# Editing a nanobody against an HPt domain

The starting design is a 119-residue nanobody set against a mostly helical surface of its target, an HPt domain-containing protein from Flavobacteriia.

Target sequence: MEQPNLSLIKEIAGNDEDFQNSIFSILKKEFPIERDLYMENFGAQDLEKAADDVHKLKHKISLLGLPKGFEIATKYEKELRASNTELHDNFVEILNKIHVYLNN

Starting nanobody: QLQLVETGGGLVKPGGSLRLSCVVSGFNFSNAFMAWVRQAPGKELEWVSSIEPSEGRGYYEDSVKGRFTISTDNAKNTLYLQMSSLKPEDTAVYYCARELLSGTLYDYWGQGTQVTVSS

Backbone model:
């Protein structure tokens, strides 16, 4: 099973450690806010807003080197806009992996 | 090698229309997030619109909603911005960019194309 990693961020930043640290700092700041908003909108059954939250989180899933997680999130975003919530638990599992990684 | 090339800018009267194009090469366009970002004279960069080409749904800054439409032709690796009901305040250099974080972070930019809306 894949785990979050910095391979793509390092590829983008190259040897620019300040840029790499800047990207990581943004991830640490924004991810918990976006996760909490997703959980709030999902819990309120506002599935269109929840899909918008999934869309934003997809950027972070991709950037943290989770191609299988990205595929799941892409499918889930489309399903949410069609009122299908079947992938919620799978999506939350991805978010939990990122949460643990960013608070390591 | 990465290239983003914008075309389609020009001079247009208020109320007119333009279609911007951005031809992309050197990365997987279908798995990217793509954006249009503009800079008016003397102003900071302003996010205009974003799209995920594989998903096809556009996202828009409030002042352009209903007037601008972002789209892609994935077979041609081309991003579009259809602009209608143009206003003088839309005057700017428009950049095509690869979006890393929604509306906030970009790692590759085109050279930009000038859009001028004037009577």
């Amino acid at each position: 099973m894949e785990q979050p990693n910095l391979s793509l961020i390092k590829e983008i930043a190259g040897n620019d450690e300040d840029f790499q640290n800047s990207i990581f700092s943004i991830l640490k700041k924004e991810f918990p806010i976006e996760r909490d908003l997703y959980m709030e909108n999902f819990g309120a059954q506002d599935l269109e807003k929840a899909a918008d939250d999934v869309h934003k989180l997809k950027h972070k899933i991709s950037l943290l080197g989770l191609p299988k997680g990205f595929e799941i999130a892409t499918k889930y975003e489309k399903e949410l806009r069609a009122s299908n919530t079947e992938l919620h638990d799978n999506f939350v599992e991805i978010l939990n992996k990122i949460h643990v990684y960013l608070n390591n | 090698q990465l290239q983003l090339v914008e075309t389609g800018g020009g001079l247009v009267k208020p109320g007119g229309s333009l279609r911007l194009s951005c031809v992309v090469s050197g990365f997987n366009f279908s798995n990217a997030f793509m954006a249009w970002v503009r800079q008016a004279p003397g102003k900071e960069l302003e996010w205009v619109s974003s799209i995920e080409p594989s998903e096809g749904r556009g996202y828009y800054e409030d002042s352009v909603k209903g007037r601008f439409t972002i789209s892609t032709d994935n077979a041609k690796n081309t991003l579009y911005l259809q602009m209608s009901s143009l206003k003088p305040e839309d005057t700017a250099v428009y950049y095509c960019a690869r979006e890393l974080l929604s509306g906030t972070l970009y790692d590759y930019w085109g050279q930009g194309t000038q859009v001028t809306v004037s009577s």

Residues are numbered sequentially along each chain, not by an antibody scheme. All three binding loops take part. In CDR1, Phe33 rests against target His55, Lys58, His59 and Phe70. CDR2 meets a charged patch, where Glu52 forms a salt bridge with target Lys58 and Tyr59 hydrogen-bonds to target Glu77 and Arg81. In CDR3, Leu100 touches target Ile12, while Leu101 lies against target Ile26, Lys60 and Leu63.

Every structure and binding effect here is computed, not measured. Each step edits the baseline, meaning the best nanobody so far, and is compared with it.

## Step 1: Glu99→Asn and Asp107→Tyr

Glu99 hydrogen-bonds to target His59, and Asp107 grazes target Ile12. What happens when both CDR3 acids become neutral?

Result: Computed binding goes down sharply, and no reliable pose emerges. Losing the hydrogen bond may contribute, though the edits cannot be separated.

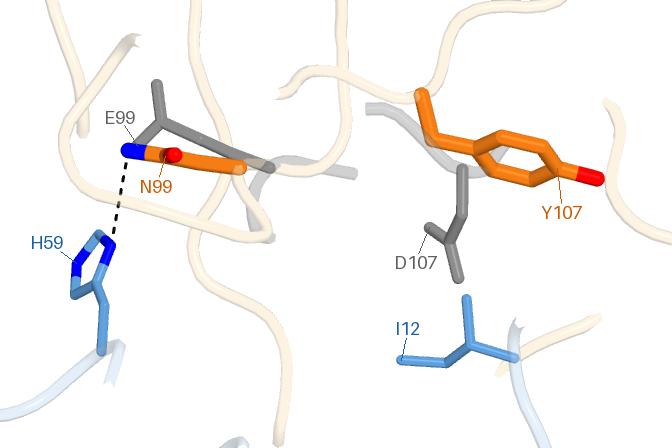
Glu99→Asn and Asp107→Tyr near target Ile12 and His59, with old side chains gray, new ones orange and target residues blue. The close-ups each come from a single predicted structure, whose polar contacts are dashed; the text goes by what most predictions agree on, which may be fewer bonds.

## Step 2: Glu52→Trp and Glu55→Trp

Glu52 pairs with target Lys58, but both glutamates sit near the like charge of target Glu77. How do two tryptophans fare here?

Result: The modelled interaction gets much weaker, leaving the nanobody's placement uncertain. Two such large rings may crowd CDR2, and neither can form a salt bridge.

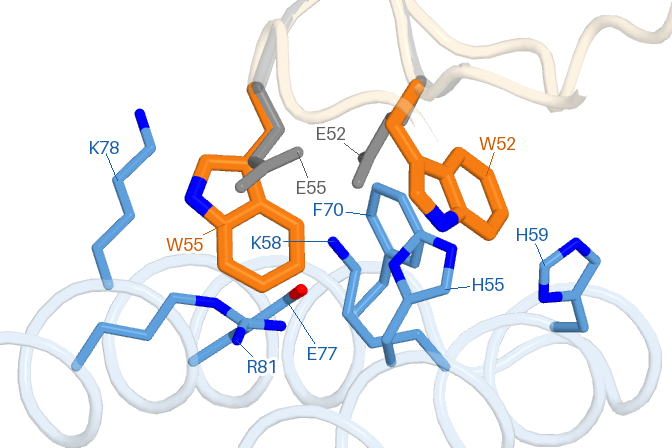
Glu52→Trp and Glu55→Trp overlaid on the baseline pose, near target Lys58, Phe70 and Glu77.

## Step 3: Ser102→Ala and Asp107→Lys

Ser102 brushes target Lys56 and His59, and Asp107 hardly reaches target Ile12. What comes of removing a hydroxyl and reversing a charge in CDR3?

Result: The pair is predicted to improve binding, and both edits enter the baseline. Ala102 settles against target Lys56 and His59, and Lys107 against target Ile12 and Phe19. Binder Leu100 also reaches target Phe19. Closer packing probably helps, with lysine's long hydrocarbon stem suiting that nonpolar patch.

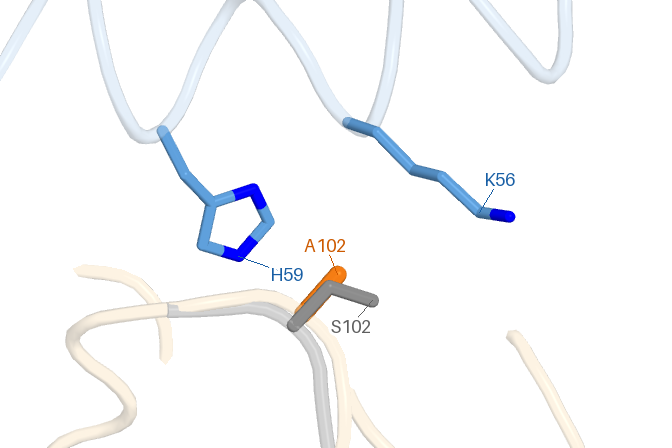
Ser102→Ala beside target Lys56 and His59.

## Step 4: Glu55→Asp, Tyr59→Phe, Arg98→Tyr and Glu99→Tyr

Glu55 now touches target Thr74, and Arg98 skims target Leu8 and Ile12. Tyr59 hydrogen-bonds to target His55 and Glu77, as Glu99 does to target His59. How does a more aromatic surface compare?

Result: It makes a far poorer predicted binder, with no dependable pose. Phenylalanine lacks tyrosine's hydroxyl and position 99 loses its carboxylate, so broken hydrogen bonds are a plausible cause.

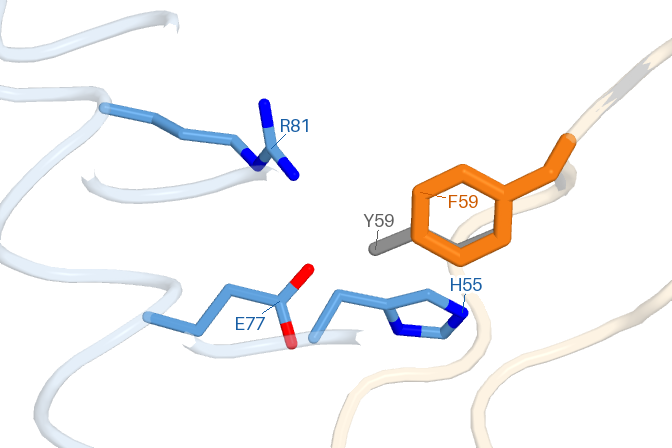
Tyr59→Phe overlaid on the baseline pose, near target His55, Glu77 and Arg81.

## Step 5: Glu52→Arg, Arg57→His, Tyr59→Phe and Leu100→Ser

Glu52 contacts target Lys58, Phe70 and Thr74, while Arg57 leans on the similarly charged target Arg81. Tyr59 bonds to target His55 and Glu77, and Leu100 covers target Ile12 and Phe19. What does redistributing charge and polarity do?

Result: Computed binding goes down steeply, and the new contacts cannot be assigned. Arg52 may repel target Lys58, and serine probably leaves the nonpolar patch uncovered.

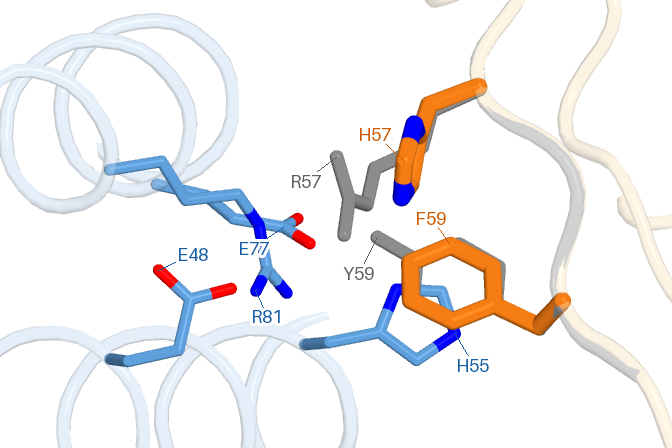
Tyr59→Phe and Arg57→His overlaid on the baseline pose, near target His55, Glu77 and Arg81.

## Step 6: Phe33→His and Glu52→Phe

Phe33 lies against target Lys58, His59 and Phe70, while Glu52 bridges to that lysine. What if the first becomes more polar and the second nonpolar?

Result: The edits are predicted to impair binding greatly. His33 keeps only target His59, and Phe52 meets target His59 and Phe70. Binder Glu55 takes over the salt bridge but nears target Glu77, and binder Glu99 loses its hydrogen bond. The new contacts apparently cannot offset the losses.

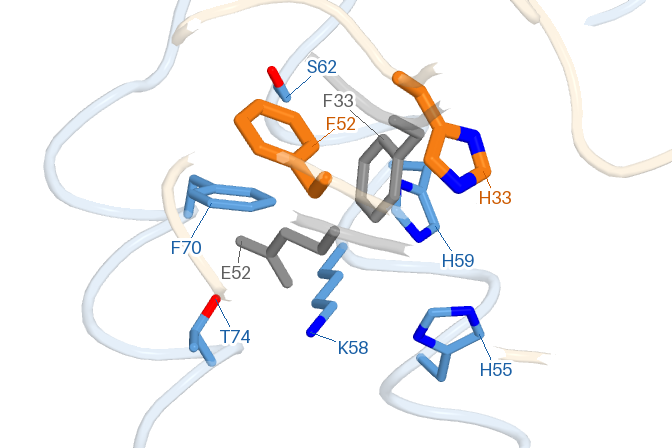
Glu52→Phe and Phe33→His near target Lys58, His59 and Phe70.

## Step 7: Arg57→Lys and Leu100→Val

Arg57 rests on target Arg81, and Leu100 on target Ile12 and Phe19. Do smaller residues of similar chemistry make a difference?

Result: Computed binding is essentially unchanged, so the baseline stays. Val100 meets target Phe19, Ile23 and Leu63, and its backbone hydrogen-bonds to target His59. Lys57 still faces a like charge, and binder Phe33 and Glu52 lose some packing. Gains and losses may cancel.

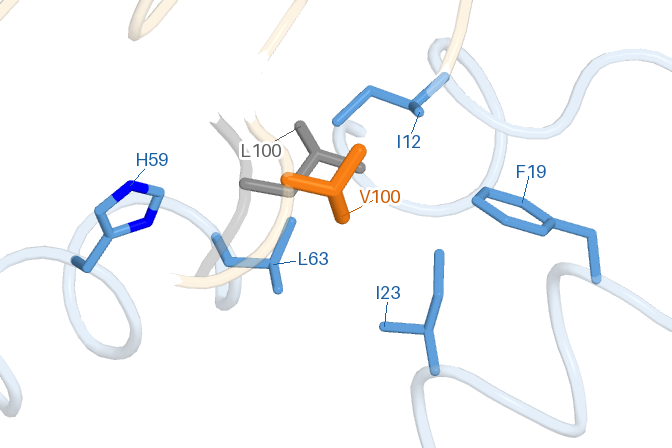
Leu100→Val among target Phe19, Ile23, His59 and Leu63.

## Step 8: Phe33→Thr, Leu100→Gly, Leu101→Asn and Ala102→Tyr

Phe33 and Ala102 both touch target His59. Leu100 covers target Ile12 and Phe19, and Leu101 meets target Ile26, Lys60 and Leu63. How does the interface respond when all four change?

Result: The modelled interaction gets far weaker, with no trustworthy arrangement. Stripping three hydrophobic side chains probably removes much of the packing, and tyrosine may not fit alanine's space.

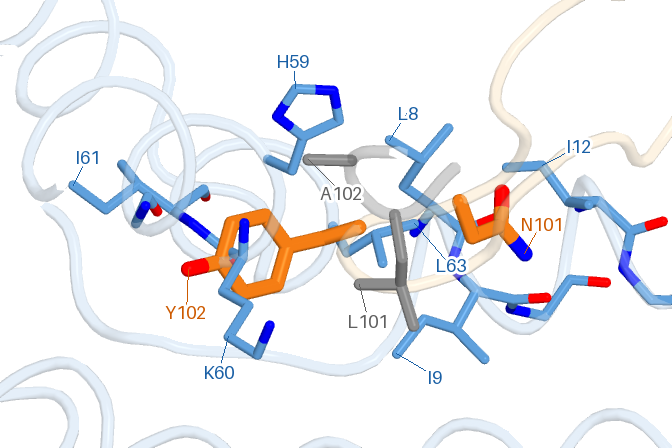
Leu101→Asn and Ala102→Tyr overlaid on the baseline pose, with target Ile12, His59, Lys60 and Leu63.

## Step 9: Glu55→Asn, Tyr59→Phe, Leu101→Thr and Ala102→Arg

Glu55 touches target Thr74, and Tyr59 bonds to target His55 and Glu77. Leu101 meets target Ile26, Lys60 and Leu63, while Ala102 sits on target Lys56 and His59. What follows from editing both loops this way?

Result: This is a much poorer predicted binder, and its pose shifts. Phe59 stays on target His55 without hydrogen bonds, while Arg102 bonds to that histidine. Asn55 and Thr101 make only glancing contact. Lost packing and lost hydrogen bonds may both contribute.

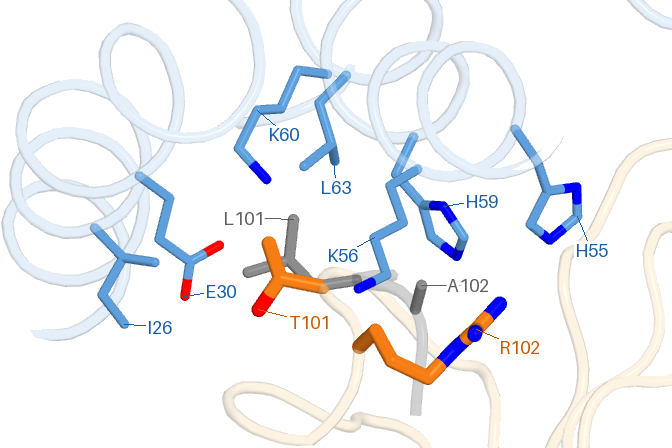
Leu101→Thr and Ala102→Arg near target Ile26, His55, Lys60 and Leu63.

## Step 10: Phe33→Tyr, Tyr59→Asn, Glu99→Lys and Tyr108→Arg

Phe33 and Glu99 both engage target His59, Tyr59 bonds to target His55 and Glu77, and Tyr108 grazes target Glu11 and Ile12. How does a more polar, more positive surface do?

Result: Computed binding goes down a long way, and no clear pose remains. Disturbing the partners of both target histidines is a possible explanation.

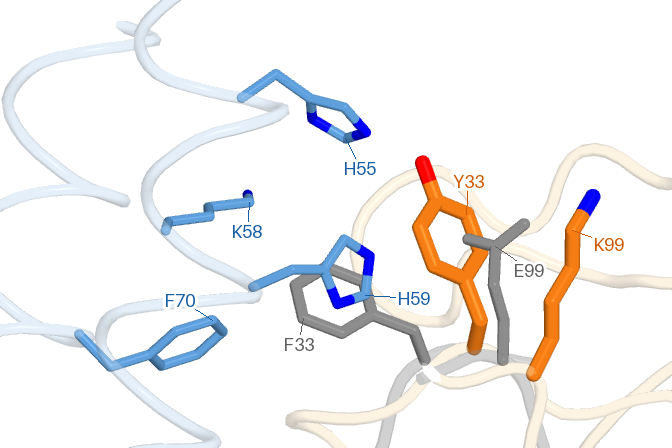
Phe33→Tyr and Glu99→Lys near target His55, Lys58, His59 and Phe70.

## Step 11: Leu100→Val and Leu105→Asn

Leu100 lies on target Ile12 and Phe19, while Leu105 only brushes target Phe19 and Ile23. What does replacing these two CDR3 leucines do?

Result: Computed binding goes up, and both edits join the baseline. Val100 again meets target Phe19, Ile23 and Leu63, with a backbone hydrogen bond to target His59. Asn105 rests on target Ile23, and binder Arg98 on target Ile12. The loop probably seats better, though step 7 cautions against crediting valine alone.

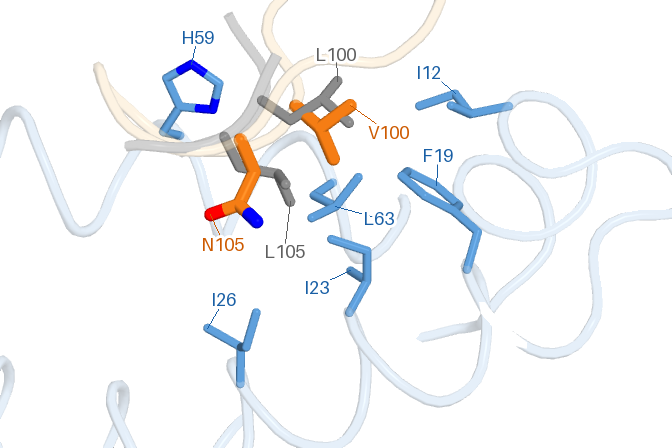
Leu100→Val and Leu105→Asn near target Phe19, Ile23, His59 and Leu63.

## Step 12: Glu52→Tyr and Glu55→Asp

Glu52 retains its salt bridge to target Lys58, while Glu55 now has no lasting contact. How do a ring and a shorter acid suit CDR2?

Result: They are predicted to diminish binding severely, and the pose becomes uncertain. In this setting, the lost salt bridge may go uncompensated.

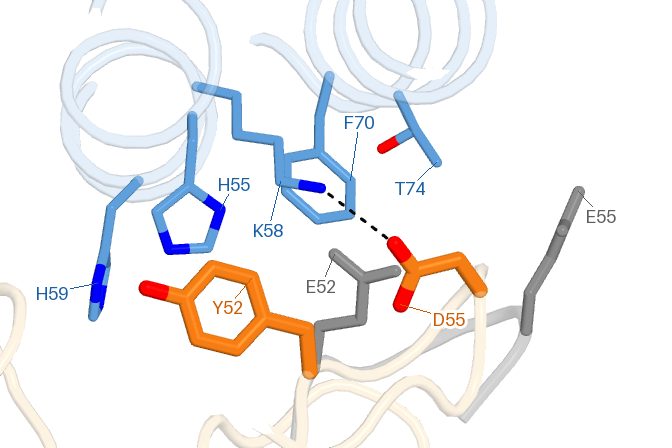
Glu52→Tyr and Glu55→Asp near target Lys58, Phe70 and Thr74.

## Step 13: Glu55→Asp, Val100→Leu, Ala102→Ser and Asn105→Leu

Glu55 lacks a regular partner. Val100 touches target Phe19, Ile23 and Leu63, Ala102 meets target His59, and Asn105 meets target Ile23. What if the shorter acid accompanies three original CDR3 residues?

Result: The modelled interaction gets much weaker, although Asp55 gains a salt bridge to target Lys78. Leu100 and Ser102 still pack, but the backbone bond to target His59 disappears and Leu105 makes little contact. Binder Lys107 also loses a salt bridge with target Asp16. A poorer CDR3 fit seems likely.

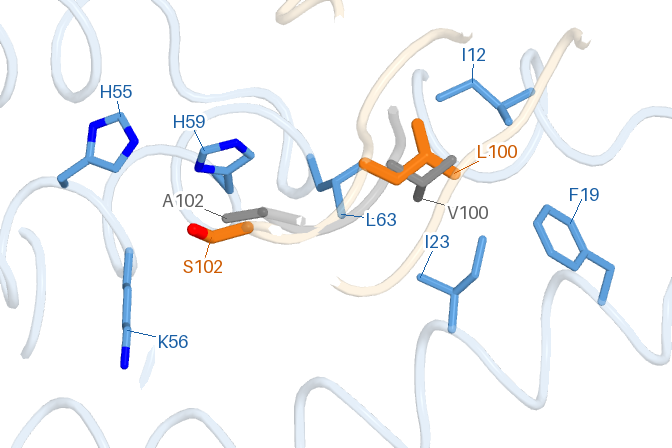
Val100→Leu and Ala102→Ser near target Phe19, Lys56, His59 and Leu63.

## Step 14: Phe33→Tyr and Tyr106→Arg

Phe33 sits against target His59 and Phe70, and Tyr106 skims target Phe19. What do a hydroxyl in CDR1 and a charge in CDR3 bring?

Result: The variant is a far poorer predicted binder and cannot be placed reliably. Either the hydroxyl or the charge may be costly to bury against these rings.

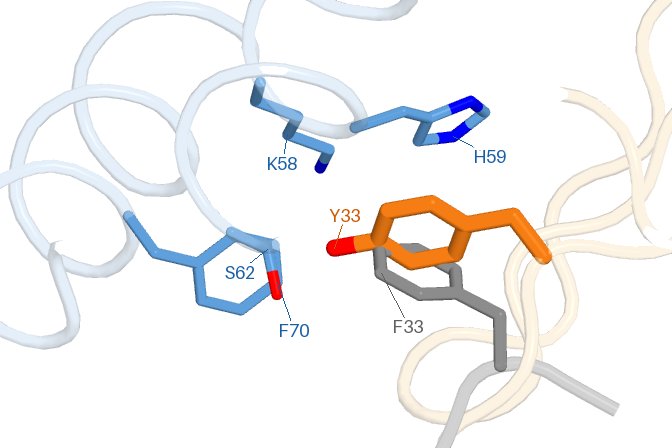
Phe33→Tyr beside target Lys58, His59, Ser62 and Phe70.

## Step 15: Ser30→Ile, Glu52→Tyr, Glu55→Asp and Arg57→Tyr

Ser30 in CDR1 and Glu55 in CDR2 have no consistent contacts. Glu52 pairs with target Lys58, and Arg57 lies near target Arg81. How do the edits of step 12 fare in this company?

Result: Together, the four are predicted to boost binding, and all are carried forward. Tyr52 rests on target Phe70, and binder Phe33 regains target Lys58. Asp55 and Tyr57 touch the target only lightly, and Ile30 finds no partner. The difference from step 12 lies with Ile30, Tyr57 or both, and relief of repulsion from target Arg81 is a plausible reason.

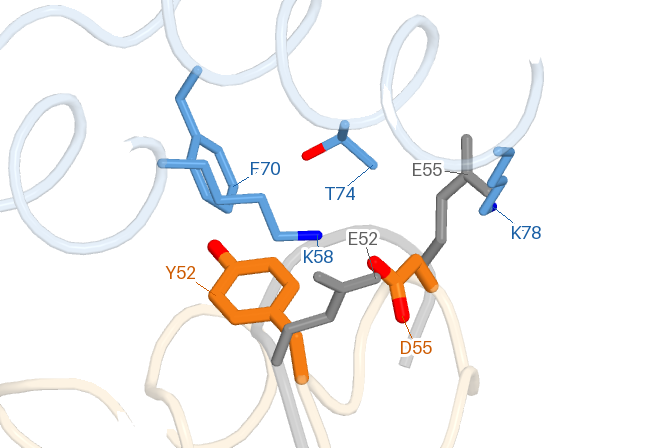
Glu52→Tyr and Glu55→Asp near target Lys58, Phe70, Thr74 and Lys78.

## Step 16: Tyr57→Lys and Ala102→Gly

Tyr57 grazes target Arg81, and Ala102 nestles against target Lys56 and His59. What comes of adding a charge and removing a methyl group?

Result: Computed binding goes down heavily, with no convincing pose. Lysine may restore the repulsion, while glycine may give up packing and loosen CDR3.

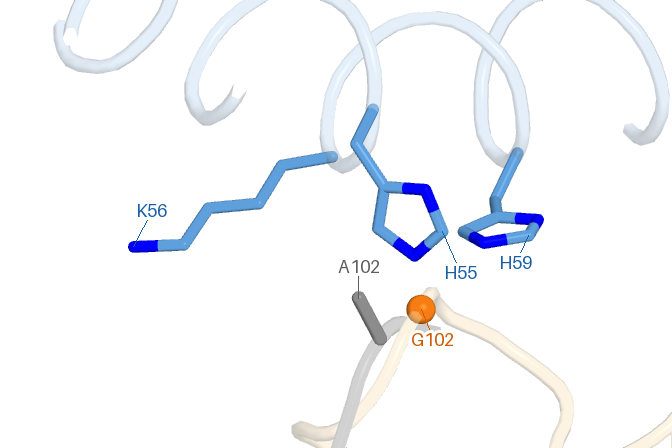
Ala102→Gly beside target His55, Lys56 and His59.

## Step 17: Ala32→Lys and Tyr57→Lys

Ala32 in CDR1 has no persistent contact, and Tyr57 lightly touches target Arg81. How do two lysines affect the design?

Result: They are predicted to impair binding severely, leaving the placement unresolved. Lys57 is shared with step 16, which suggests that positive charge suits this spot poorly, though neither step isolates it.

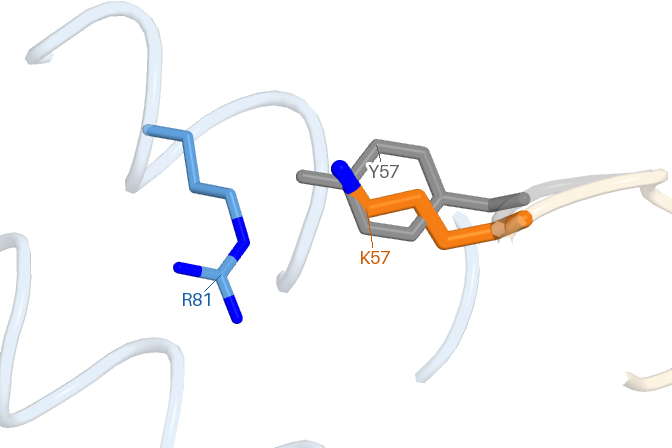
Tyr57→Lys beside target Arg81.

## The final design and what the target wants

The best design comes from step 15 and is a far better predicted binder than the start, with a confidently modelled interface. It carries Ser30→Ile, Glu52→Tyr, Glu55→Asp, Arg57→Tyr, Leu100→Val, Ser102→Ala, Leu105→Asn and Asp107→Lys.

Final nanobody: QLQLVETGGGLVKPGGSLRLSCVVSGFNFINAFMAWVRQAPGKELEWVSSIYPSDGYGYYEDSVKGRFTISTDNAKNTLYLQMSSLKPEDTAVYYCAREVLAGTNYKYWGQGTQVTVSS

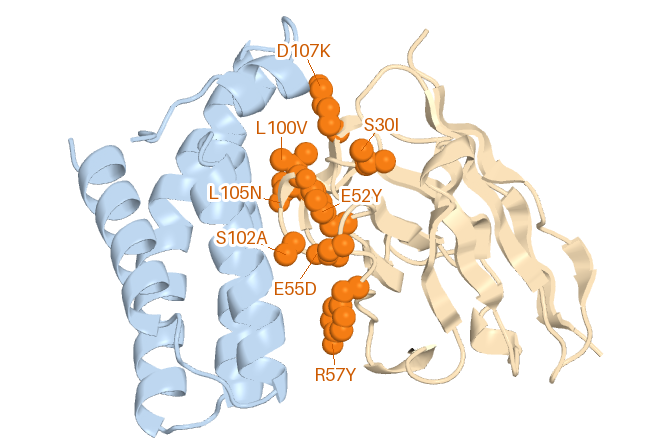
The whole final complex, with the target pale blue, the binder pale orange and side chains that differ from the start as orange spheres.

Because edits came in groups, preferences at single positions are inferences. The predictions favor a close-fitting CDR3, with hydrophobic Val100 and Leu101 covering target Phe19, Ile23, Ile26 and Leu63, small Ala102 against target Lys56 and His59, and Asn105 on target Ile23. Long, positive Lys107 both packs against target Ile12 and Phe19 and pairs with target Asp16.

Around the target's histidines, they favor a plain aromatic ring at binder position 33 and hydrogen bonds from binder Tyr59 and Glu99. Binder position 52 can offer an acid to target Lys58 or, alongside the other step 15 edits, a tyrosine to target Phe70. They weigh against positive charge facing target Arg81, polar replacements for binder Phe33, Val100 or Leu101, bulk at binder position 102, and giving up the hydrogen bonds to target His55, His59 and Glu77.